# Editing a nanobody against a Bradyrhizobium DNA ligase OB-like domain-containing protein

Target sequence, possibly a single domain of this protein: MEYANDLGHEGLVLRQRNHWIKVKPEETHDVTITGFFEGRGKHSGRLGYVTTAKGGVGSGFSDTERELLWAEAKAGRLVGQMIEVSCLEITLDGQFRHPFFVRMRPDKTVT

Starting nanobody (VHH): DVQLQASGGGSVQAGGSLRLSCVASQNISVFFSVGWYRQVPGSQRERVALIEEDRITYAGSVEGRFTISRDNAKNSIYLQMNNLKPEDSAVYYCRANFITPYWGQGTQVTVSS

In silico complex, binder last:
């Protein structure tokens, strides 16, 4: 089995048989929701994505989460809530790269 | 809207056991915390047991006697109560916290000496 180390890539790249496996661990960040948008298509009538100071987050929500968060958004309780987001990295401009919603953090939300 | 239905209360002699159940209308895995509280008339609700993420905590008065658990497939939270004492008599409420807490209607536990 051959391991290939390509300098300049995002961390160590492992080659197993005929495909490459990226092993760079994702980062997690706690961020505050600054806004929200309704979803499209199958997510019409539920949450599409939220906005944060580090960019928009539109992946990682379960169907249940999209429904509950949209109801909270319409009730005026979503902006200001703390969320945990995983991402590949934070860019030099302070923006998420490949963000993924993990969970709500009501334990960290200032009330 | 999230609905929680608590059941399993009843009357037992001191030293006995009861198992409380709480069924949620929504997938319980989405909540940051789930747990059990109890209240006697005229007092504030007191925390009995919580699951927050992967951590479980108990009130000191019940530690070693009560066990909280959950079953995500059944959207259910349980409280196994062993070696019950008269001071455990209360209305027991389940609670789930997402953005704001949601409460069950409660189930009465009465322990006679």
């Amino acid at each position: 089995m051959e391991y290939a180390n390509d300098l300049g890539h995002e961390g160590l790249v492992l080659r197993q048989r005929n495909h490459w496996i990226k092993v760079k661990p994702e980062e997690t960040h706690d961020v505050t929701i600054t806004g929200f948008f309704e979803g499209r298509g199958k997510h019409s009538g539920r949450l599409g994505y939220v906005t944060t100071a580090k960019g928009g987050v539109g992946s990682g929500f379960s169907d249940t989460e999209r429904e509950l968060l949209w109801a909270e958004a319409k009730a005026g309780r979503l902006v200001g809530q703390m969320i945990e987001v995983s991402c590949l990295e934070i860019t030099l401009d302070g923006q998420f790269r490949h963000p993924f919603f993990v969970r709500m953090r009501p334990d960290k939300t200032v009330t | 809207d999230v609905q929680l239905q608590a059941s399993g209360g009843g009357s037992v002699q001191a030293g006995g056991s009861l198992r409380l159940s709480c069924v949620a209308s929504q997938n319980i895995s989405v909540f940051f915390s789930v747990g059990w509280y109890r209240q006697v008339p005229g007092s504030q609700r007191e925390r009995v047991a919580l699951i927050e993420e992967d951590r479980i905590t108990y009130a000191g008065s019940v530690e070693g006697r009560f066990t909280i658990s959950r079953d995500n497939a059944k959207n259910s939270i349980y409280l196994q109560m062993n070696n019950l004492k008269p001071e455990d008599s209360a209305v027991y409420y389940c609670r789930a916290n997402f953005i704001t807490p949601y409460w069950g209607q409660g189930t009465q536990v009465t322990v006679s000496s």

The site combines a target helix bearing Thr64, Glu65, Glu67, Leu68, Leu69 and Glu72 with the target stretch from Arg103 to Asp107. The binder's CDR1 and CDR3 loops each touch both parts, CDR2 lies by target Arg105, and framework Val2 rests on target Leu68.

Numbering is sequential along each chain, without an antibody scheme, and residues are the binder's unless marked as the target's. All structures and changes in binding come from prediction, not measurement. Each mutant is built on and compared with the reference, the best design so far.

## The three loops across the site

Should the binder carry Val30Leu/Phe32Tyr/Tyr102Ile, its predicted affinity falls. In the reference, CDR1's Val30 touches target Thr64 and Glu65, Phe32 lies on target Pro106 and Asp107, and CDR3's Tyr102 hydrogen-bonds to target Glu72. The mutant cannot be placed reliably, so its contacts offer no explanation.

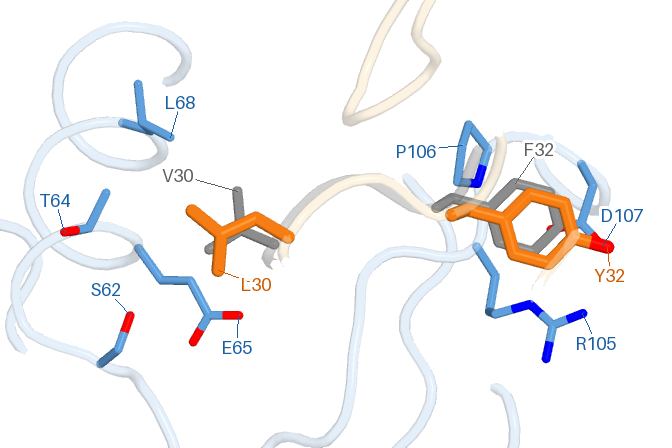
Phe32Tyr and Val30Leu near target Thr64, Glu65, Pro106 and Asp107, with old side chains gray, new ones orange and target residues blue. Throughout, dashed lines are the polar contacts of just the one model drawn; the description keeps to bonds found in a majority of the models.

The predicted outcome of Glu53Arg/Asn97Leu/Phe98Leu is a large improvement, and this mutant becomes the reference. In CDR3, Leu97 settles against target Pro106, which asparagine only grazed, while Leu98 keeps phenylalanine's contacts with target Leu68, Leu69 and Met104. Phe31 also gains target Leu68, and Phe32 target Arg105.

In CDR2, Arg53 escapes a like-charge approach to target Glu84 but forfeits a salt bridge to target Arg105, lying close to that positive charge and against target Arg103. Better nonpolar packing may drive the gain, though no edit is isolated.

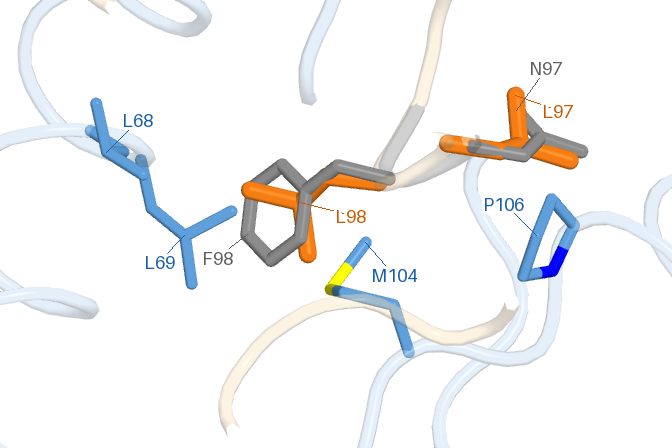
Phe98Leu and Asn97Leu with target Leu68, Leu69, Met104 and Pro106.

The computed effect of Leu98Glu on binding is a large reduction. Leucine sits among target Leu68, Leu69 and Met104, and with glutamate no dependable binding mode emerges. Burying a carboxylate in this greasy patch probably costs too much lost hydration.

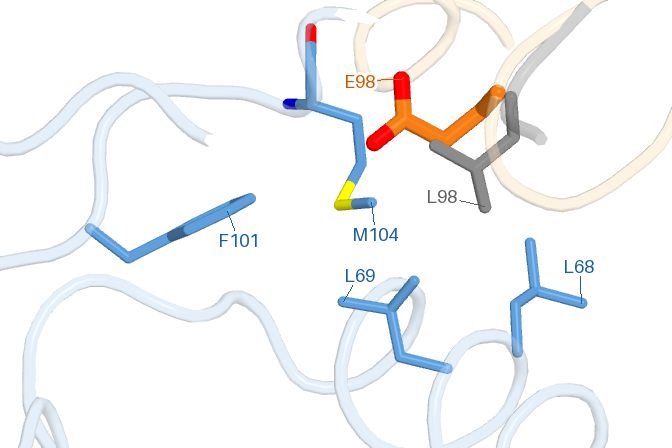
Leu98Glu, overlaid on the earlier design's pose, with target Leu68, Leu69, Phe101 and Met104.

The Phe32Tyr/Arg53Gly/Leu98Phe mutant is predicted to bind far worse than the reference. It alters residues that touch target Pro106, Arg103 and Leu69, respectively, and its position on the target is uncertain. The starting design accommodates Phe98, so that ring alone is not an obvious explanation.

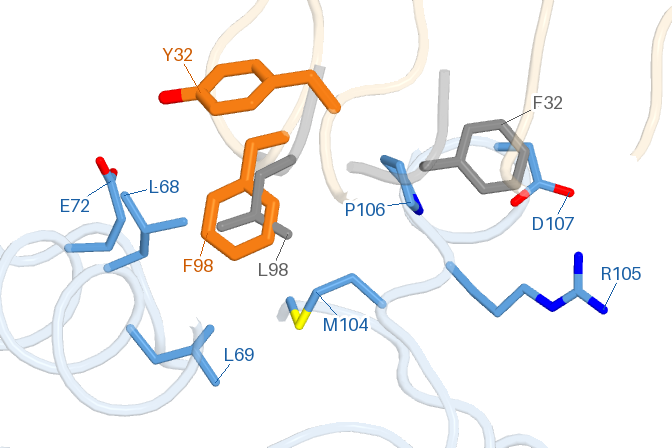
Leu98Phe and Phe32Tyr with target Leu68, Leu69, Met104 and Pro106.

## CDR1, from the target helix to target Pro106

Phe31Val is expected to leave the binder holding the target less tightly. The ring reaches target Leu68, whereas valine makes no lasting contact, and Gln26 also loses target Thr64. Valine seems too short to support this edge of the interface.

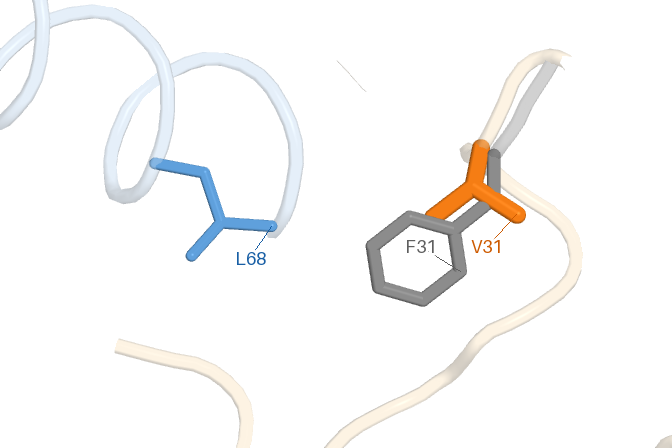
Phe31Val with target Leu68.

When Phe32Val is introduced, the modelled complex is weaker. Phenylalanine spans target Arg105, Pro106 and Asp107, while valine touches target Met104 and Pro106. A small branched group apparently cannot replace the broad face that an aromatic ring offers a proline.

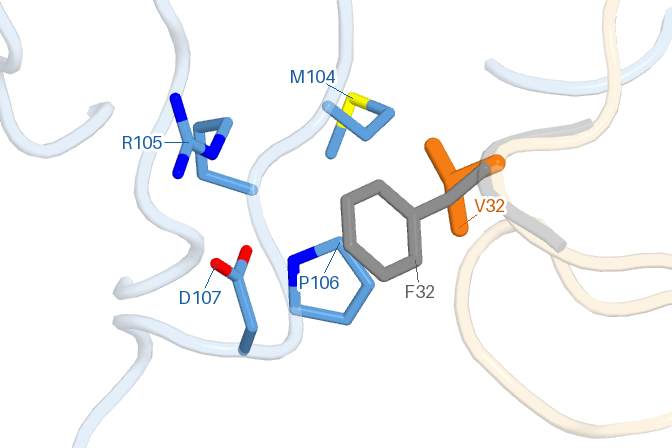
Phe32Val with target Met104, Arg105, Pro106 and Asp107.

Should the binder carry Gln26Lys, its predicted affinity rises, and the edit joins the reference. Glutamine simply rests on target Thr64, but lysine forms a salt bridge with target Glu67. Its long, positive side chain suits this acidic helix, which likely explains the gain.

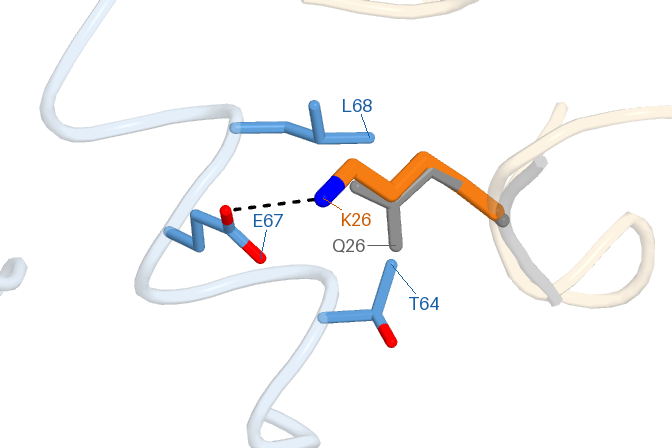
Gln26Lys with target Thr64, Glu67 and Leu68.

The predicted outcome of Asn27Asp/Phe31Tyr/Phe32Ala is a large loss. Asp27 retains little of asparagine's contact with target Thr64, Tyr31 stays on target Leu68, and Ala32 keeps target Pro106 while trading target Asp107 for Met104. Elsewhere, Val2 leaves target Leu68, and the Lys26 salt bridge and Tyr102 hydrogen bond disappear. New hydrogen bonds from Thr100 to target Glu72 and Arg77 evidently do not compensate.

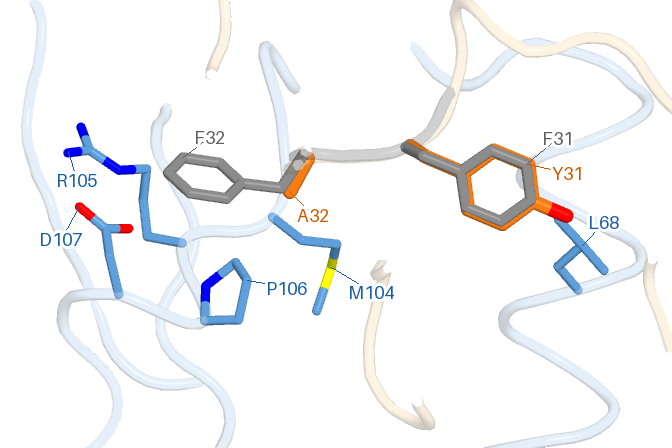
Phe32Ala and Phe31Tyr with target Leu68, Met104, Pro106 and Asp107.

## The glutamates of the target helix

The computed effect of Thr100Arg is an improvement in binding, and the edit is carried forward. Threonine at this CDR3 position hardly reaches target Glu72 or Arg77. Arginine forms a salt bridge with the first and lies against the second, and Ile99 gains target Leu69. These additions appear to outweigh repulsion between the two arginines.

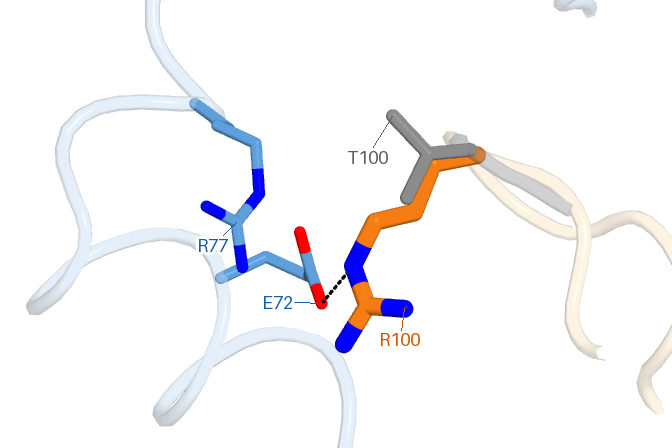
Thr100Arg with target Glu72 and Arg77.

The Lys26Tyr mutant is predicted to bind worse than the reference. Tyrosine touches target Thr64, as lysine now does, and adds target Leu68, but the salt bridge to target Glu67 is gone. Charge pairing seems worth more here than extra packing.

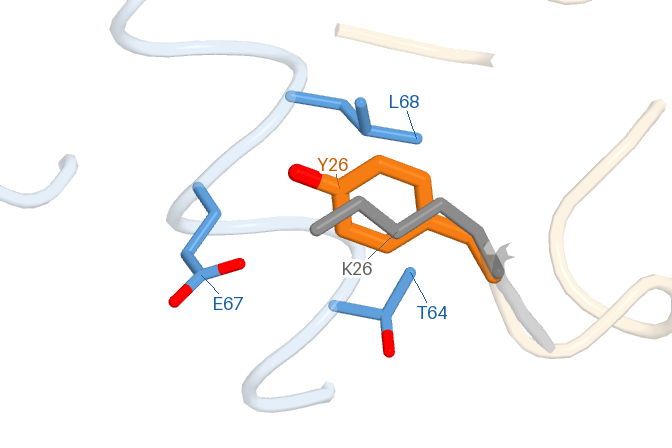
Lys26Tyr with target Thr64, Glu67 and Leu68.

## CDR1 and CDR3 around the nonpolar patch

Phe32Ile/Leu98Gln/Ile99Leu is expected to leave binding much looser. In the reference, Phe32 covers target Pro106, Leu98 occupies the nonpolar patch, and Ile99 fits among target Leu69, Glu72, Gln81 and Met104. The mutant has no trustworthy placement. A polar residue at 98 is a plausible cause, echoing Leu98Glu, but the other edits may contribute.

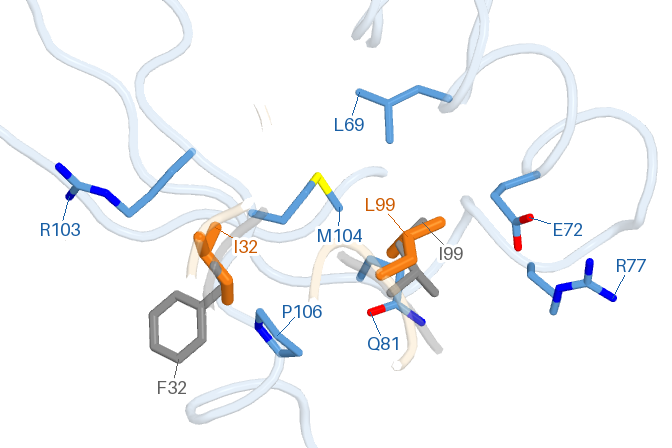
Ile99Leu and Phe32Ile with target Leu69, Glu72, Gln81, Met104 and Pro106.

When Phe31Tyr/Phe32Leu/Ile99Thr is introduced, the modelled complex is far weaker. The edits add hydroxyls where the reference meets target Leu68 and Leu69, and remove the ring from target Pro106. Each could erode nonpolar packing, but the resulting structure is too uncertain to show how.

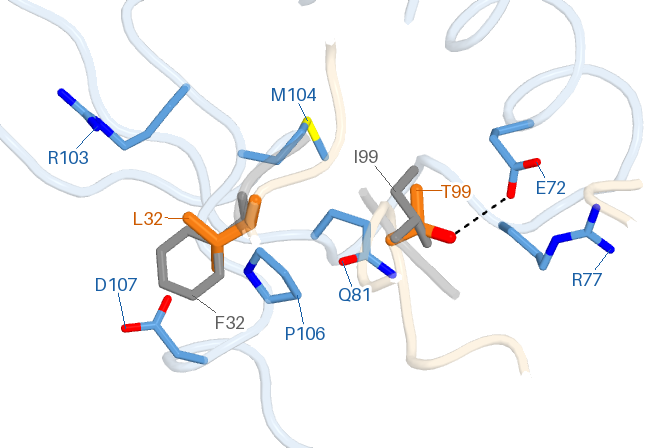
Ile99Thr and Phe32Leu with target Glu72, Gln81, Met104 and Pro106.

Should the binder carry Phe32Thr, its predicted affinity falls sharply. Threonine still touches target Pro106 and adds a hydrogen bond to the backbone of target Met104, but loses target Asp107. The new bond seems a poor exchange for the ring's surface.

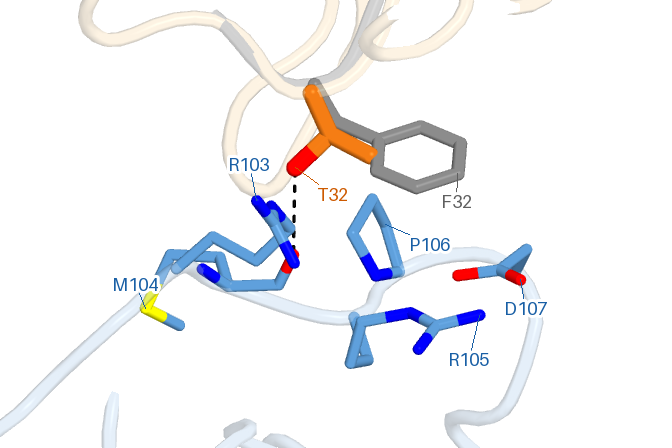
Phe32Thr with target Arg103 through Asp107.

The predicted outcome of Arg100Asn is a loss of binding. Asparagine gives up the salt bridge to target Glu72 and only brushes target Arg77, while Ile99 loses target Leu69. This undoes the contacts gained with Thr100Arg, suggesting that reach and positive charge matter here.

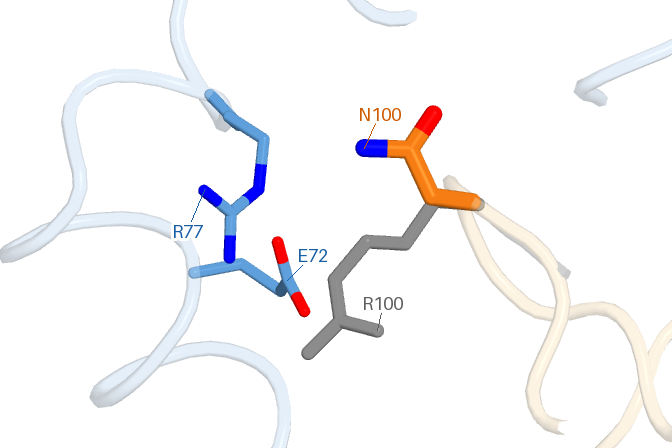
Arg100Asn with target Glu72 and Arg77.

The computed effect of Phe32Gln on binding is a reduction. Glutamine keeps target Pro106 and exchanges target Asp107 for target Arg103 and Met104. Despite those new neighbours, a flexible polar chain probably packs less effectively than a rigid ring.

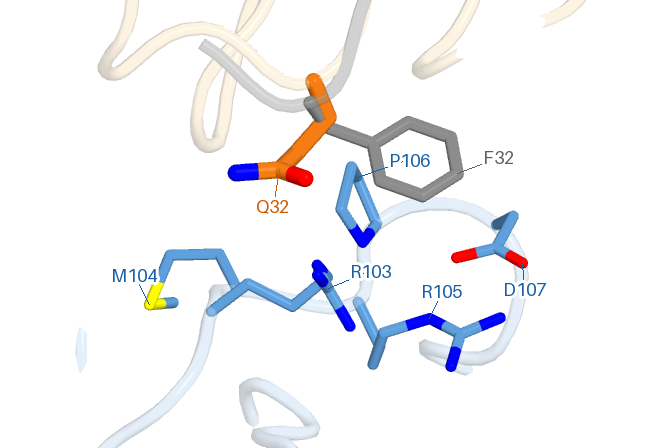
Phe32Gln with target Arg103 through Asp107.

## CDR2 and the polar rim

The Phe32Asp/Glu52Asn/Tyr102Lys mutant is predicted to bind far worse than the reference. Asp32 stays on target Pro106 but brings a negative charge beside target Asp107. Lys102 loses the hydrogen bond to target Glu72, Val2 leaves target Leu68, and CDR2 position 52 has no stable contact before or after. Ring loss and repulsion are likely contributors, though the edits cannot be separated.

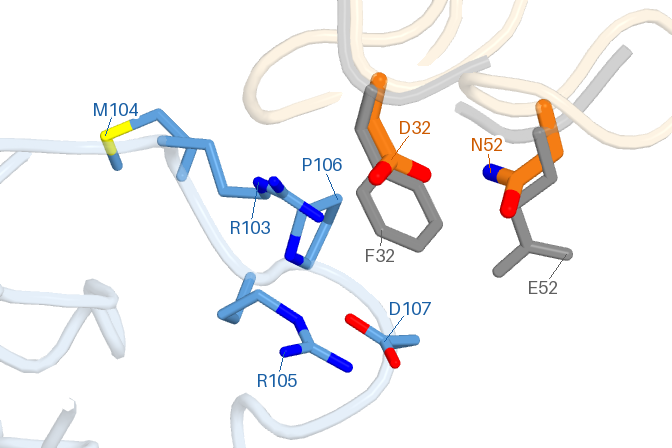
Phe32Asp and Glu52Asn with target Arg103 through Asp107.

Arg53Asn is expected to leave binding about as tight, so the reference keeps arginine. Asparagine replaces packing against target Arg103 with a hydrogen bond to it, and removes the positive charge near target Arg103 and Arg105. These gains and losses may cancel.

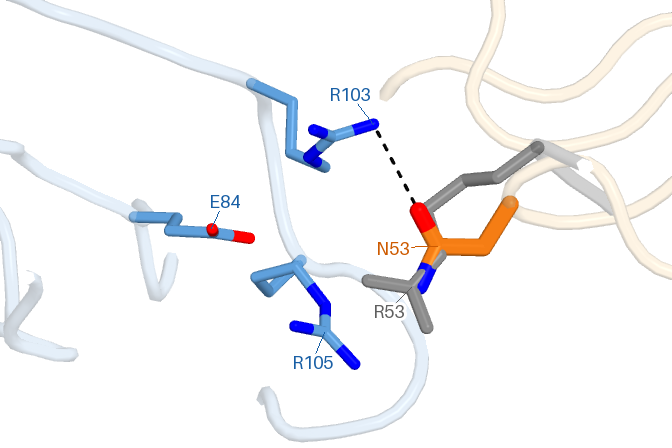
Arg53Asn with target Glu84, Arg103 and Arg105.

When Tyr102Met is introduced, the modelled complex is about as strong, and tyrosine stays. Methionine scarcely meets target Glu72, so tyrosine's hydrogen bond to it appears dispensable, perhaps because Arg100 already engages that carboxylate.

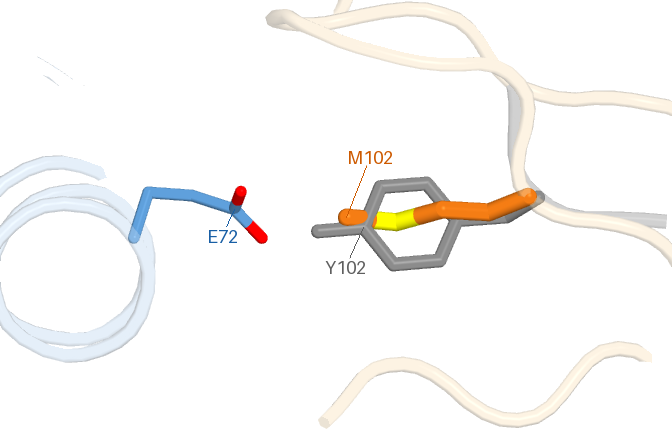
Tyr102Met with target Glu72.

## The whole interface

The best design carries Gln26Lys/Glu53Arg/Asn97Leu/Phe98Leu/Thr100Arg. It is predicted to bind far better than the starting nanobody, and its interface is modelled with confidence.

Final sequence: DVQLQASGGGSVQAGGSLRLSCVASKNISVFFSVGWYRQVPGSQRERVALIERDRITYAGSVEGRFTISRDNAKNSIYLQMNNLKPEDSAVYYCRALLIRPYWGQGTQVTVSS

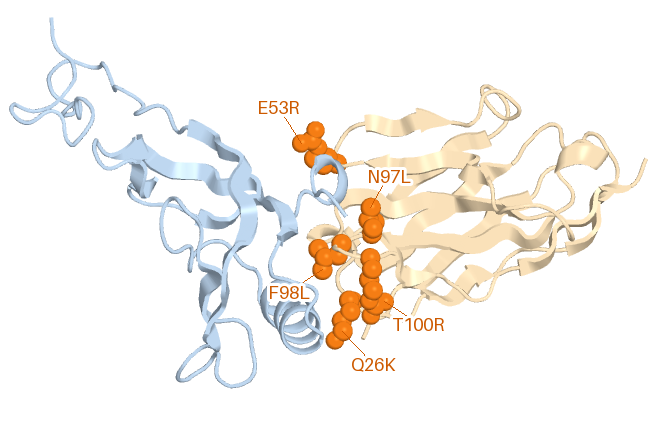
The final complex, with the target pale blue, the binder pale orange and side chains that differ from the start as orange spheres.

The predictions favor a nonpolar centre, with Leu98 and Ile99 on the patch formed by target Leu68, Leu69 and Met104, and Leu97 on target Pro106, although their individual benefits are not isolated. They favor phenylalanine at 31 to reach target Leu68 and at 32 to cover target Pro106. At the edges, they prefer long positive side chains, Lys26 and Arg100, paired with target Glu67 and Glu72. Positions 53 and 102 are more forgiving, accepting asparagine and methionine, respectively.

The changes to avoid are a negative charge at 98, a short side chain at 31, smaller or polar replacements at 32, and removal of either salt bridge.